# Mutating a nanobody against a dATP/dGTP diphosphohydrolase N-terminal domain-containing protein

The target, a dATP/dGTP diphosphohydrolase N-terminal domain-containing protein: MNNVDETLRQRGLRYGSYSDVSELTVELFGAISEKMEGRQEFEPYHIEALHMICNKIARAVCGDPMYADNWHDIAGYAKLVENEIEAAKV

The starting nanobody: EVQLVESGGGLVQPGGSLRLSCAASDYTFIIYWMGWYRQAPGKGREFVAAIFINGFTLYADSVKGRFTISRDNSKNTVYLQMNSLRAEDTAVYYCAASEGGFLSPDYWGQGTQVTVSS

The predicted pose of the binder on its target:
């Protein structure tokens, strides 16, 4: 096992394997985007945040659920959307 | 490192059509989305369209109903069909992708010029 393989193994323990994370991300965002069809229009910032939140959920589920940065990032994307909504009120 | 190669730009009259393509190669990560940005002279790059790996699409308001983004599942290639072209569509069009969000792309093509004039 070389240094690259060990680095990937350590990331797998914390963030989950790349294939597991990407598969779940695609599945989660697929379910969300399916429900958007024929409904209210969404702004690009809604879509970006939803997609990135799906990815952070996948990392938390497939990796170490005690790794706080995944949860911090979810809160950050949600806050970005809130900020855009508040800015639109002016 | 991912390579994005655009083609299909050119000169067209108002009301005309063009089809852009972008092929992705040399990637070691899943490409969740591919898309197009454009940059008119003296302006910043602006979002045009994106297609996600599951087929979900979104468009800037200025191009809705006129432009269609699509993906060739077998080639990891995206297309932008541009119809009813207007002078304000004149720009360099960039293919874009990232490992993450589509509003801050990590990877860009070299750009292809689209000019709409009489």
């Amino acid at each position: 096992m070389n240094n690259v393989d060990e680095t990937l193994r350590q990331r797998g323990l914390r963030y989950g394997s790349y294939s597991d994370v990407s598969e779940l991300t695609v599945e989660l965002f697929g379910a969300i985007s399916e429900k958007m069809e024929g409904r209210q229009e969404f702004e690009p910032y809604h879509i970006e945040a939803l997609h990135m939140i799906c990815n952070k959920i996948a990392r938390a589920v497939c990796g170490d659920p005690m790794y706080a940065d995944n949860w911090h990032d979810i809160a950050g994307y949600a806050k970005l959307v809130e900020n855009e909504i508040e800015a639109a009120k002016v | 490192e991912v390579q994005l190669v655009e083609s299909g730009g050119g000169l067209v009259q108002p009301g005309g059509s063009l089809r852009l393509s972008c092929a992705a190669s040399d990637y070691t990560f899943i490409i969740y989305w591919m898309g197009w940005y454009r940059q008119a002279p003296g302006k910043g790059r602006e979002f045009v369209a994106a297609i996600f790996i599951n087929g979900f699409t979104l468009y800037a308001d200025s191009v809705k109903g006129r432009f269609t983004i699509s993906r060739d599942n077998s080639k990891n290639t995206v297309y932008l069909q541009m119809n009813s072209l207007r002078a304000e569509d004149t720009a360099v069009y960039y293919c874009a992708a990232s490992e993450g969000g589509f509003l801050s792309p990590d990877y860009w093509g070299q750009g292809t010029q689209v000019t709409v004039s009489s």

Residues are numbered sequentially along each chain, without an antibody numbering scheme. The site is a largely helical face of the target, with Y18, S22, T25 and V26 toward one end, F29, I47 and H51 in the middle, and P44 and E48 toward the other. In the starting nanobody, CDR1 meets the first group through I30 and Y32. CDR2 lays F52 and F56 against the target's F29 and I47, while CDR3 sets F102 and L103 against P44 and E48.

All structures and outcomes here are computed, and no statement about binding has been checked by experiment. Each mutant is built on the incumbent, the best design so far, and compared with it.

## I53L and G101S

In this model, I53L with G101S appears to leave the nanobody worse at binding the target. I53 in CDR2 rests against the target's V26, and G101 in CDR3 just grazes E48 and M52. The mutant cannot be placed reliably, so we cannot tell whether the altered branching at 53 or the new side chain at 101 is responsible. The starting design remains the incumbent.

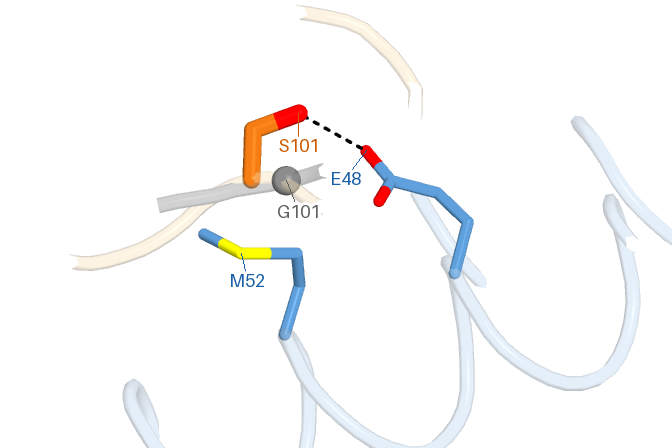
G101S beside the target's E48 and M52, with the old side chain gray, the new one orange and target residues blue. In every panel, a dashed line is a polar contact in that particular model; a bond that most other predictions lack is treated as absent in the text.

## Y32V

Honestly, the Y32V mutant looks like a long step backward in predicted binding. The CDR1 tyrosine spans the target's S22, T25, V26 and H51, and with valine no dependable complex emerges. Valine is hydrophobic but probably too short to bridge those residues.

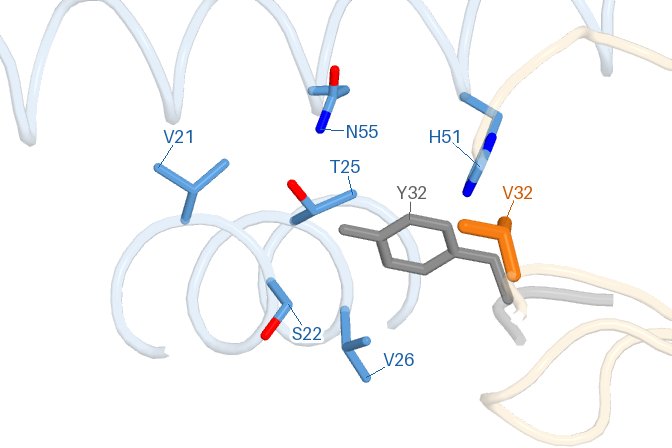
Y32V laid onto the earlier design's pose, with target residues including S22, T25, V26 and H51.

## G101L

Set against the incumbent, G101L underperforms badly in the prediction. The glycine only brushes the target's E48 and M52, yet leucine leaves the binding mode unresolved. There may be little room here, or the loop may need backbone angles that glycine adopts most easily.

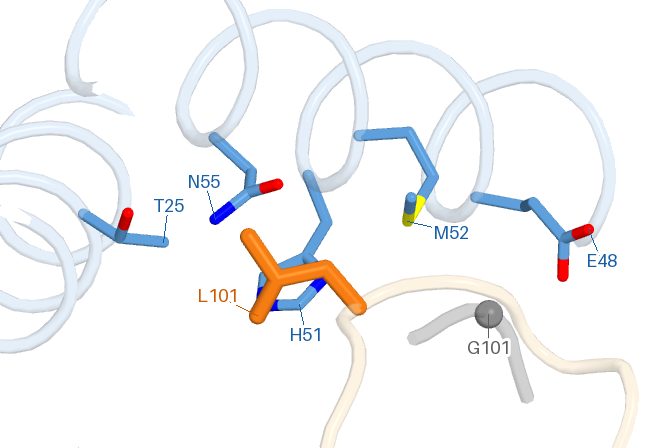
G101L laid onto the earlier design's pose, near the target's E48, H51 and M52.

## Y32N

Scoring Y32N suggests much poorer binding to the target, and there is no trustworthy placement to inspect. Asparagine can form hydrogen bonds, but it presumably lacks the reach and nonpolar surface with which tyrosine covers the target's S22, T25, V26 and H51.

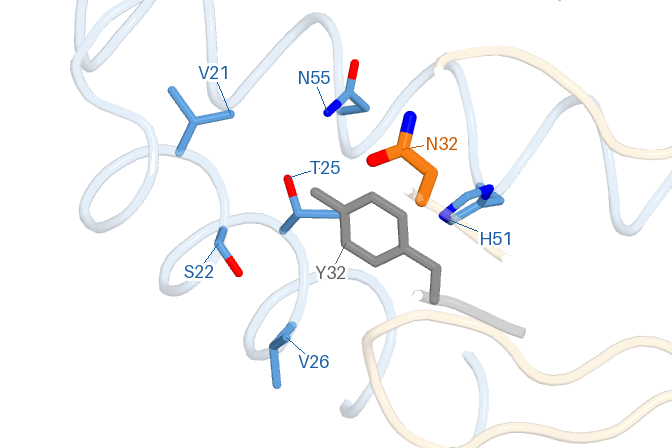
Y32N among the target's S22, T25, V26 and H51.

## F102I and L103T

What F102I with L103T produces is far weaker predicted binding. In the incumbent both CDR3 residues lie against the target's P44 and E48 and hydrogen-bond to E48 through their backbones, with F102 also reaching I47. The mutant has no convincing docked position. Adjacent β-branched residues could distort the loop, but the two effects cannot be separated.

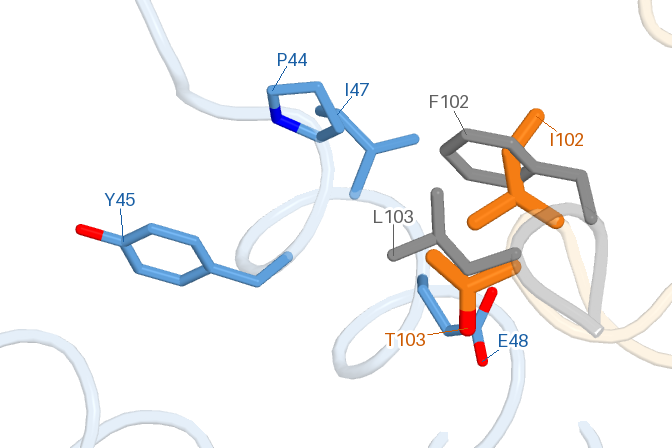
F102I and L103T laid onto the earlier design's pose, with the target's P44, Y45, I47 and E48.

## L58I

If we introduce L58I, what we see is tighter predicted binding. This CDR2 position touches the target's P44 and I47 both before and after. Isoleucine may fit that nonpolar patch more snugly, though the contacts do not explain the gain. The nanobody's framework D61 also comes near the target's E43, a pairing of like charges that is apparently tolerated. The L58I mutant becomes the incumbent.

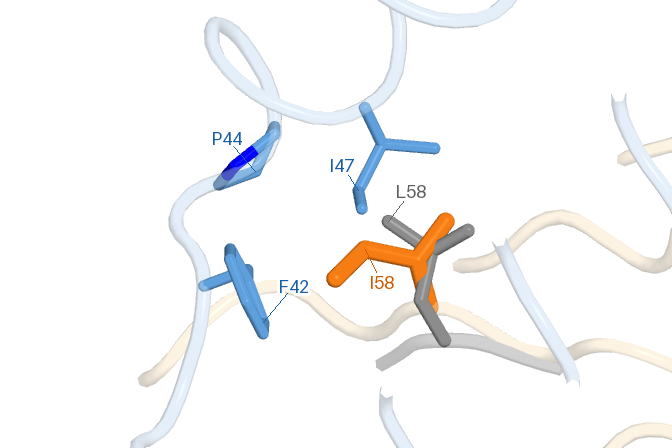
L58I with the target's F42, P44 and I47.

## F102P

In this model, F102P appears to leave the nanobody no better or worse at binding. Proline stays against the target's E48 but gives up P44, I47 and the backbone hydrogen bond. Meanwhile the nanobody's W33 moves against the target's F29 and I47 and hydrogen-bonds to H51, as the nanobody's F52 loses I47 and H51. The gains and losses seem to cancel, and the mutation is set aside.

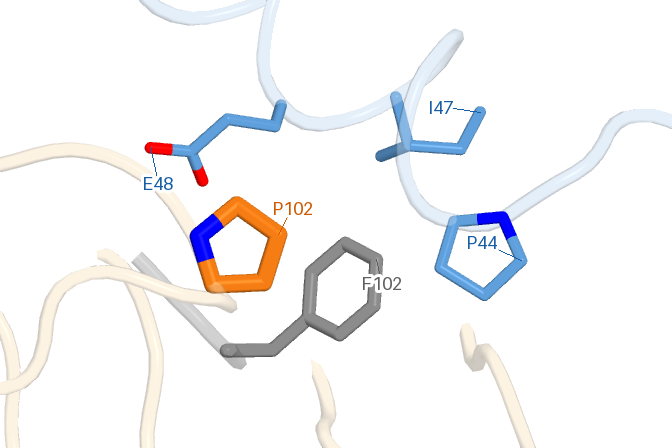
F102P with the target's P44, I47 and E48.

## Y32T

The Y32T mutant looks like a step backward in the prediction. Threonine keeps the target's V26 and hydrogen-bonds to H51, but no longer reaches S22 or T25. The nanobody's I30 also loses its packing and backbone hydrogen bond with the target's Y18. A new polar contact seems poor compensation for loosening this end of CDR1.

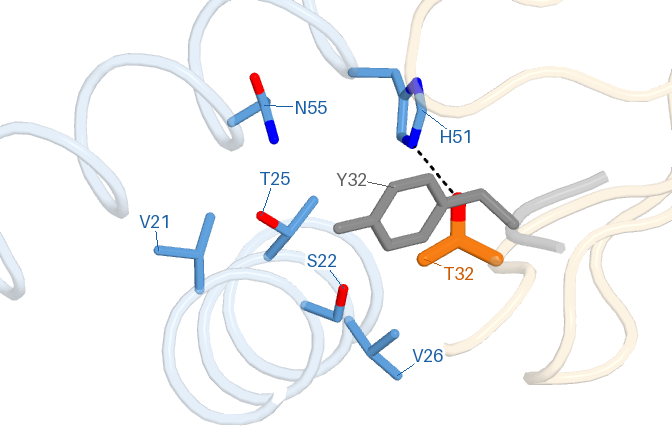
Y32T among the target's S22, T25, V26 and H51.

## F102Y

Against the incumbent, F102Y is predicted to underperform by a wide margin. Phenylalanine sits against the target's P44, I47 and E48, whereas the tyrosine mutant cannot be positioned with any certainty. The only addition is a hydroxyl, which may be hard to fit or to bury without a partner.

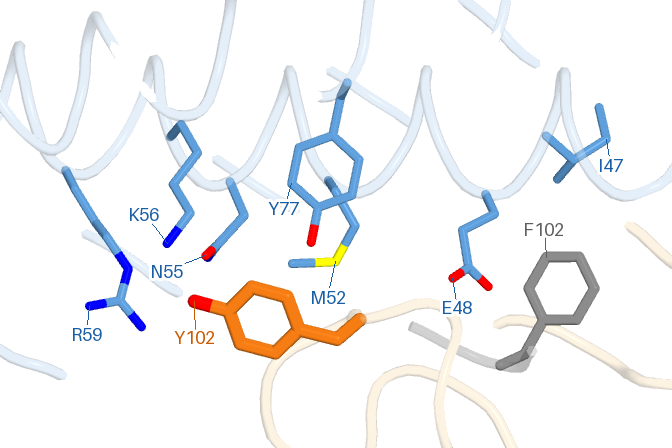
F102Y laid onto the earlier design's pose, with target residues including I47, E48 and M52.

## G100W and F102V

Scoring G100W with F102V suggests much poorer binding. Where G100 grazed the target's H51 and M52, tryptophan lies against M52 and N55 and makes a backbone hydrogen bond to H51. Valine, however, only skims P44 and E48, losing I47 and the hydrogen bond to E48.

The nanobody's W33 gains I47 and a hydrogen bond to H51, but its I30, F47 and F52 lose packing against the target's Y18, P44 and I47, respectively. New contacts apparently cannot offset such scattered losses, and neither mutation can be singled out.

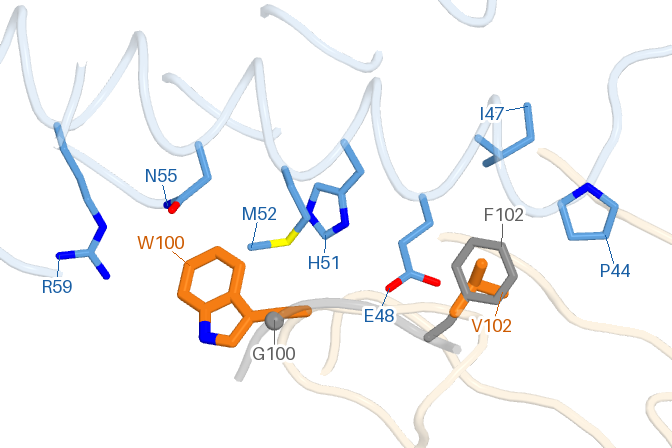
G100W and F102V with target residues including P44, E48, H51, M52 and N55.

## Y32D and F52Y

What Y32D with F52Y produces is weaker modelled binding. Tyrosine at 52 keeps the phenylalanine's contacts with the target's F29, I47 and H51. Aspartate at 32 trades all of that position's packing for a hydrogen bond to H51. The nanobody's I30 again lets go of the target's Y18, and F102 loses its hydrogen bond to E48. The resemblance to Y32T makes the aspartate a suspect, though F52Y is not cleared.

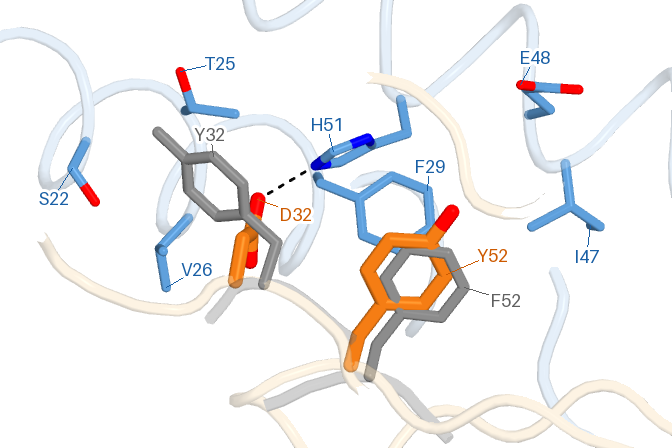
Y32D and F52Y with target residues including S22, T25, V26, F29, I47 and H51.

## F29L and G101K

If we introduce F29L and G101K, we can expect far looser binding. The nanobody's F29, in CDR1, makes only glancing contact with the target's Y18, as G101 does with E48 and M52. Lysine might in principle pair with E48, but no credible complex forms. That fits a poor tolerance for side chains at 101, although F29L may contribute.

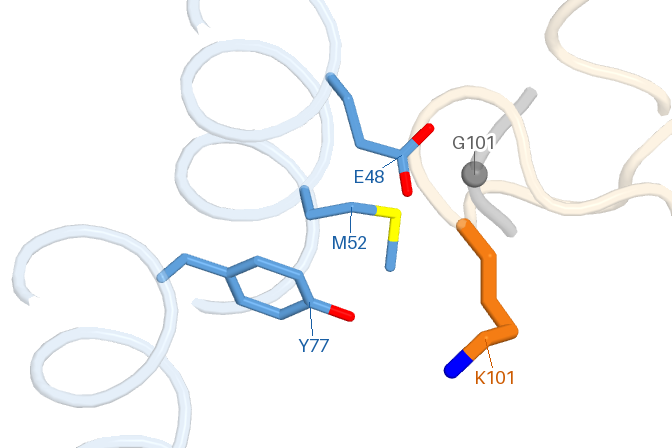
G101K laid onto the earlier design's pose, with the target's E48, M52 and Y77.

## Y32M and F102P

In this model, Y32M with F102P appears to leave the nanobody better at binding the target. Methionine, long and flexible, preserves the tyrosine's contacts with the target's S22, T25, V26 and H51. Proline lies against I47 and E48, giving up P44 and the backbone hydrogen bond. The nanobody's W33 again settles onto the target's F29 and I47 and hydrogen-bonds to H51, while its I30 loses packing with Y18 and S22 and its F52 loses I47.

Since F102P alone made no difference on the same incumbent, methionine seems to tip the balance, though it may need the proline to do so. Both mutations join L58I in the new incumbent.

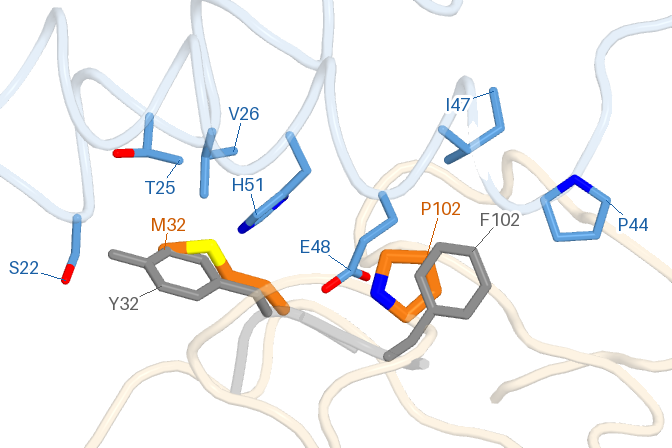
Y32M and F102P with the target's S22, T25, V26, P44, I47, E48 and H51.

## G101D

Honestly, G101D looks like a large step backward in predicted binding. Glycine just brushes the target's E48, H51 and M52, whereas aspartate presses against E48 and M52, putting one carboxylate beside another. The nanobody's L103 loses its backbone hydrogen bond to E48, P102 loses I47, and framework F47 loses P44. Repulsion probably adds to the general difficulty of placing a side chain here.

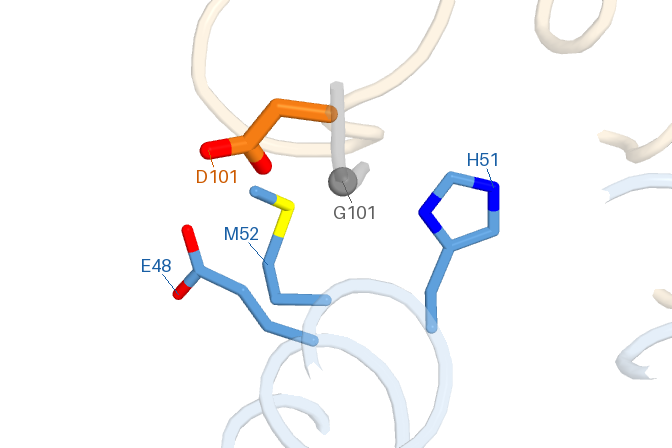
G101D with the target's E48, H51 and M52.

## G101L with M32 and P102 in place

Compared with this incumbent, G101L is predicted to underperform severely. The glycine's light contact with the target's E48, H51 and M52 gives way to a complex that cannot be reliably modelled. Leucine is uncharged and fares badly beside either F102 or P102, which points to crowding or backbone geometry.

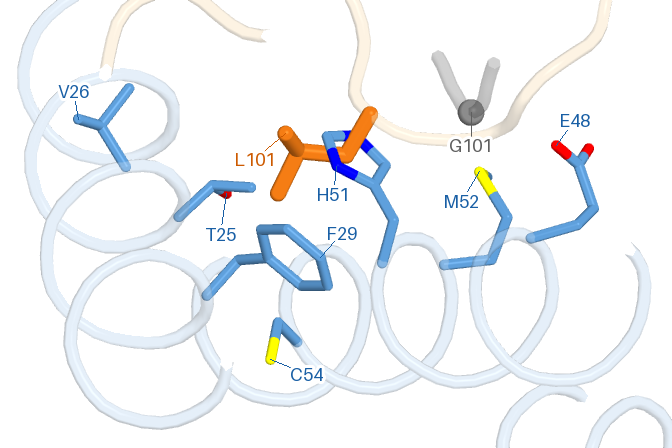
G101L laid onto the earlier design's pose, with target residues including E48, H51 and M52.

## M32D

Scoring M32D suggests much poorer binding, with no well-defined arrangement on the target. A short, charged side chain replaces the methionine that stretches across the target's S22, T25, V26 and H51. With no accompanying mutation this time, aspartate itself appears unsuitable, in line with the other short residues tried here.

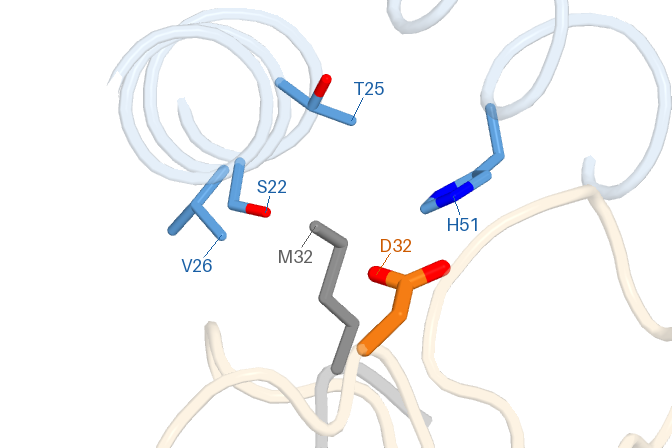
M32D laid onto the earlier design's pose, with the target's S22, T25, V26 and H51.

## I58V

What I58V produces is essentially unaltered predicted binding. Valine is a carbon smaller but still meets the target's P44 and I47. It shares isoleucine's β-branching, which leucine lacks, so shape may matter more than size here. The incumbent keeps I58.

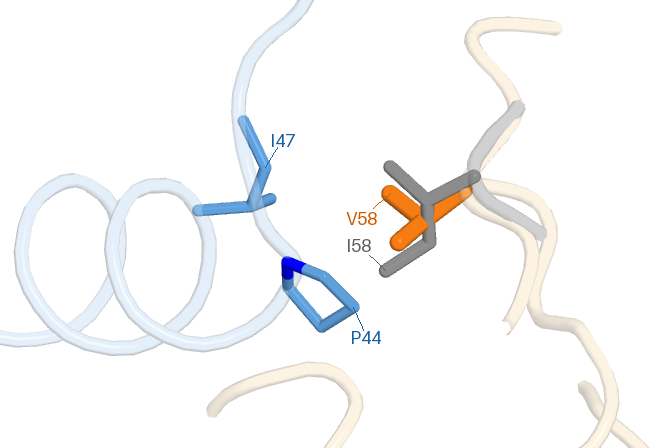
I58V with the target's P44 and I47.

## G100A

If we introduce G100A, predicted binding holds steady. Position 100 now hydrogen-bonds to the target's H51 through its backbone, and alanine does so just as glycine does. The methyl group seems to be accommodated without adding anything, so G100 stays.

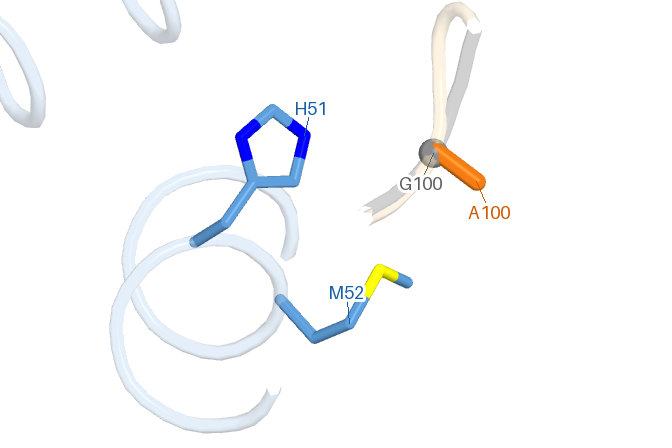
G100A with the target's H51 and M52.

## F29W and P102S

In this model, F29W with P102S appears to leave the nanobody much worse at binding. The incumbent's F29 leans on the target's Y18, and P102 on I47 and E48, but the mutant's placement is too uncertain to interpret. Tryptophan might crowd CDR1, and serine gives up proline's rigidity and nonpolar ring. Either or both could be responsible, and neither is kept.

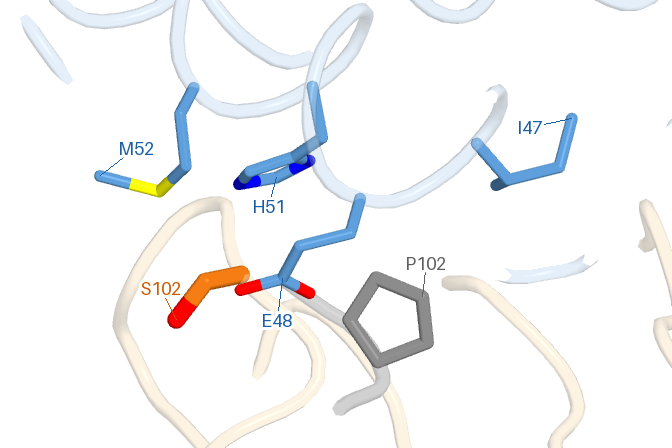
P102S laid onto the earlier design's pose, with the target's I47, E48, H51 and M52.

## The final design

The best design carries Y32M, L58I and F102P: EVQLVESGGGLVQPGGSLRLSCAASDYTFIIMWMGWYRQAPGKGREFVAAIFINGFTIYADSVKGRFTISRDNSKNTVYLQMNSLRAEDTAVYYCAASEGGPLSPDYWGQGTQVTVSS

It is predicted to bind far better than the starting nanobody, although confidence in its modelled interface is only moderate.

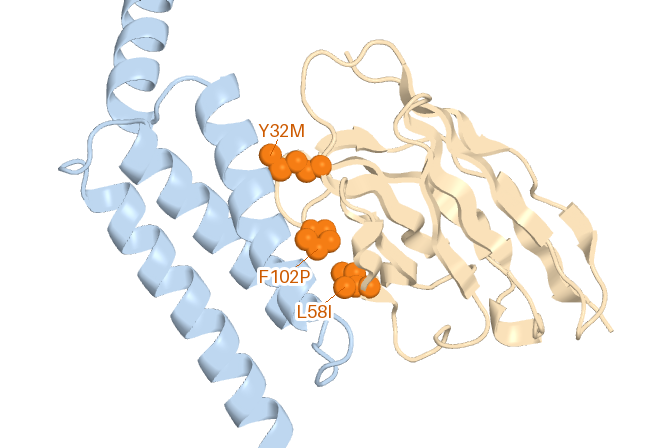
The whole final complex, with the target pale blue, the nanobody pale orange and the side chains that differ from the start as orange spheres.

## What this target wants

The predictions favor broad nonpolar coverage of the helical face. Nanobody position 32 needs a long side chain spanning the target's S22, T25, V26 and H51, and methionine serves best when paired with P102. At 58, isoleucine or valine suits the target's P44 and I47. The nanobody's aromatic W33, F52 and F56 cluster around the target's F29, with W33 also hydrogen-bonding to H51, though W33 and F56 are untested by mutation.

In CDR3, the predictions favor glycine at 101, proline or phenylalanine at 102, and glycine or alanine at 100. The final model has the backbone of 100 hydrogen-bonded to the target's H51, and L103 and S104 bonded to E48. Elsewhere, the nanobody's N54 hydrogen-bonds to the target's S33, and its K64 forms a salt bridge with E41.

The predictions argue against short side chains at 32, even ones that hydrogen-bond to H51, and against tyrosine at 102. They also argue against filling position 101, whether with a hydrophobic side chain or with an acid beside the target's E48.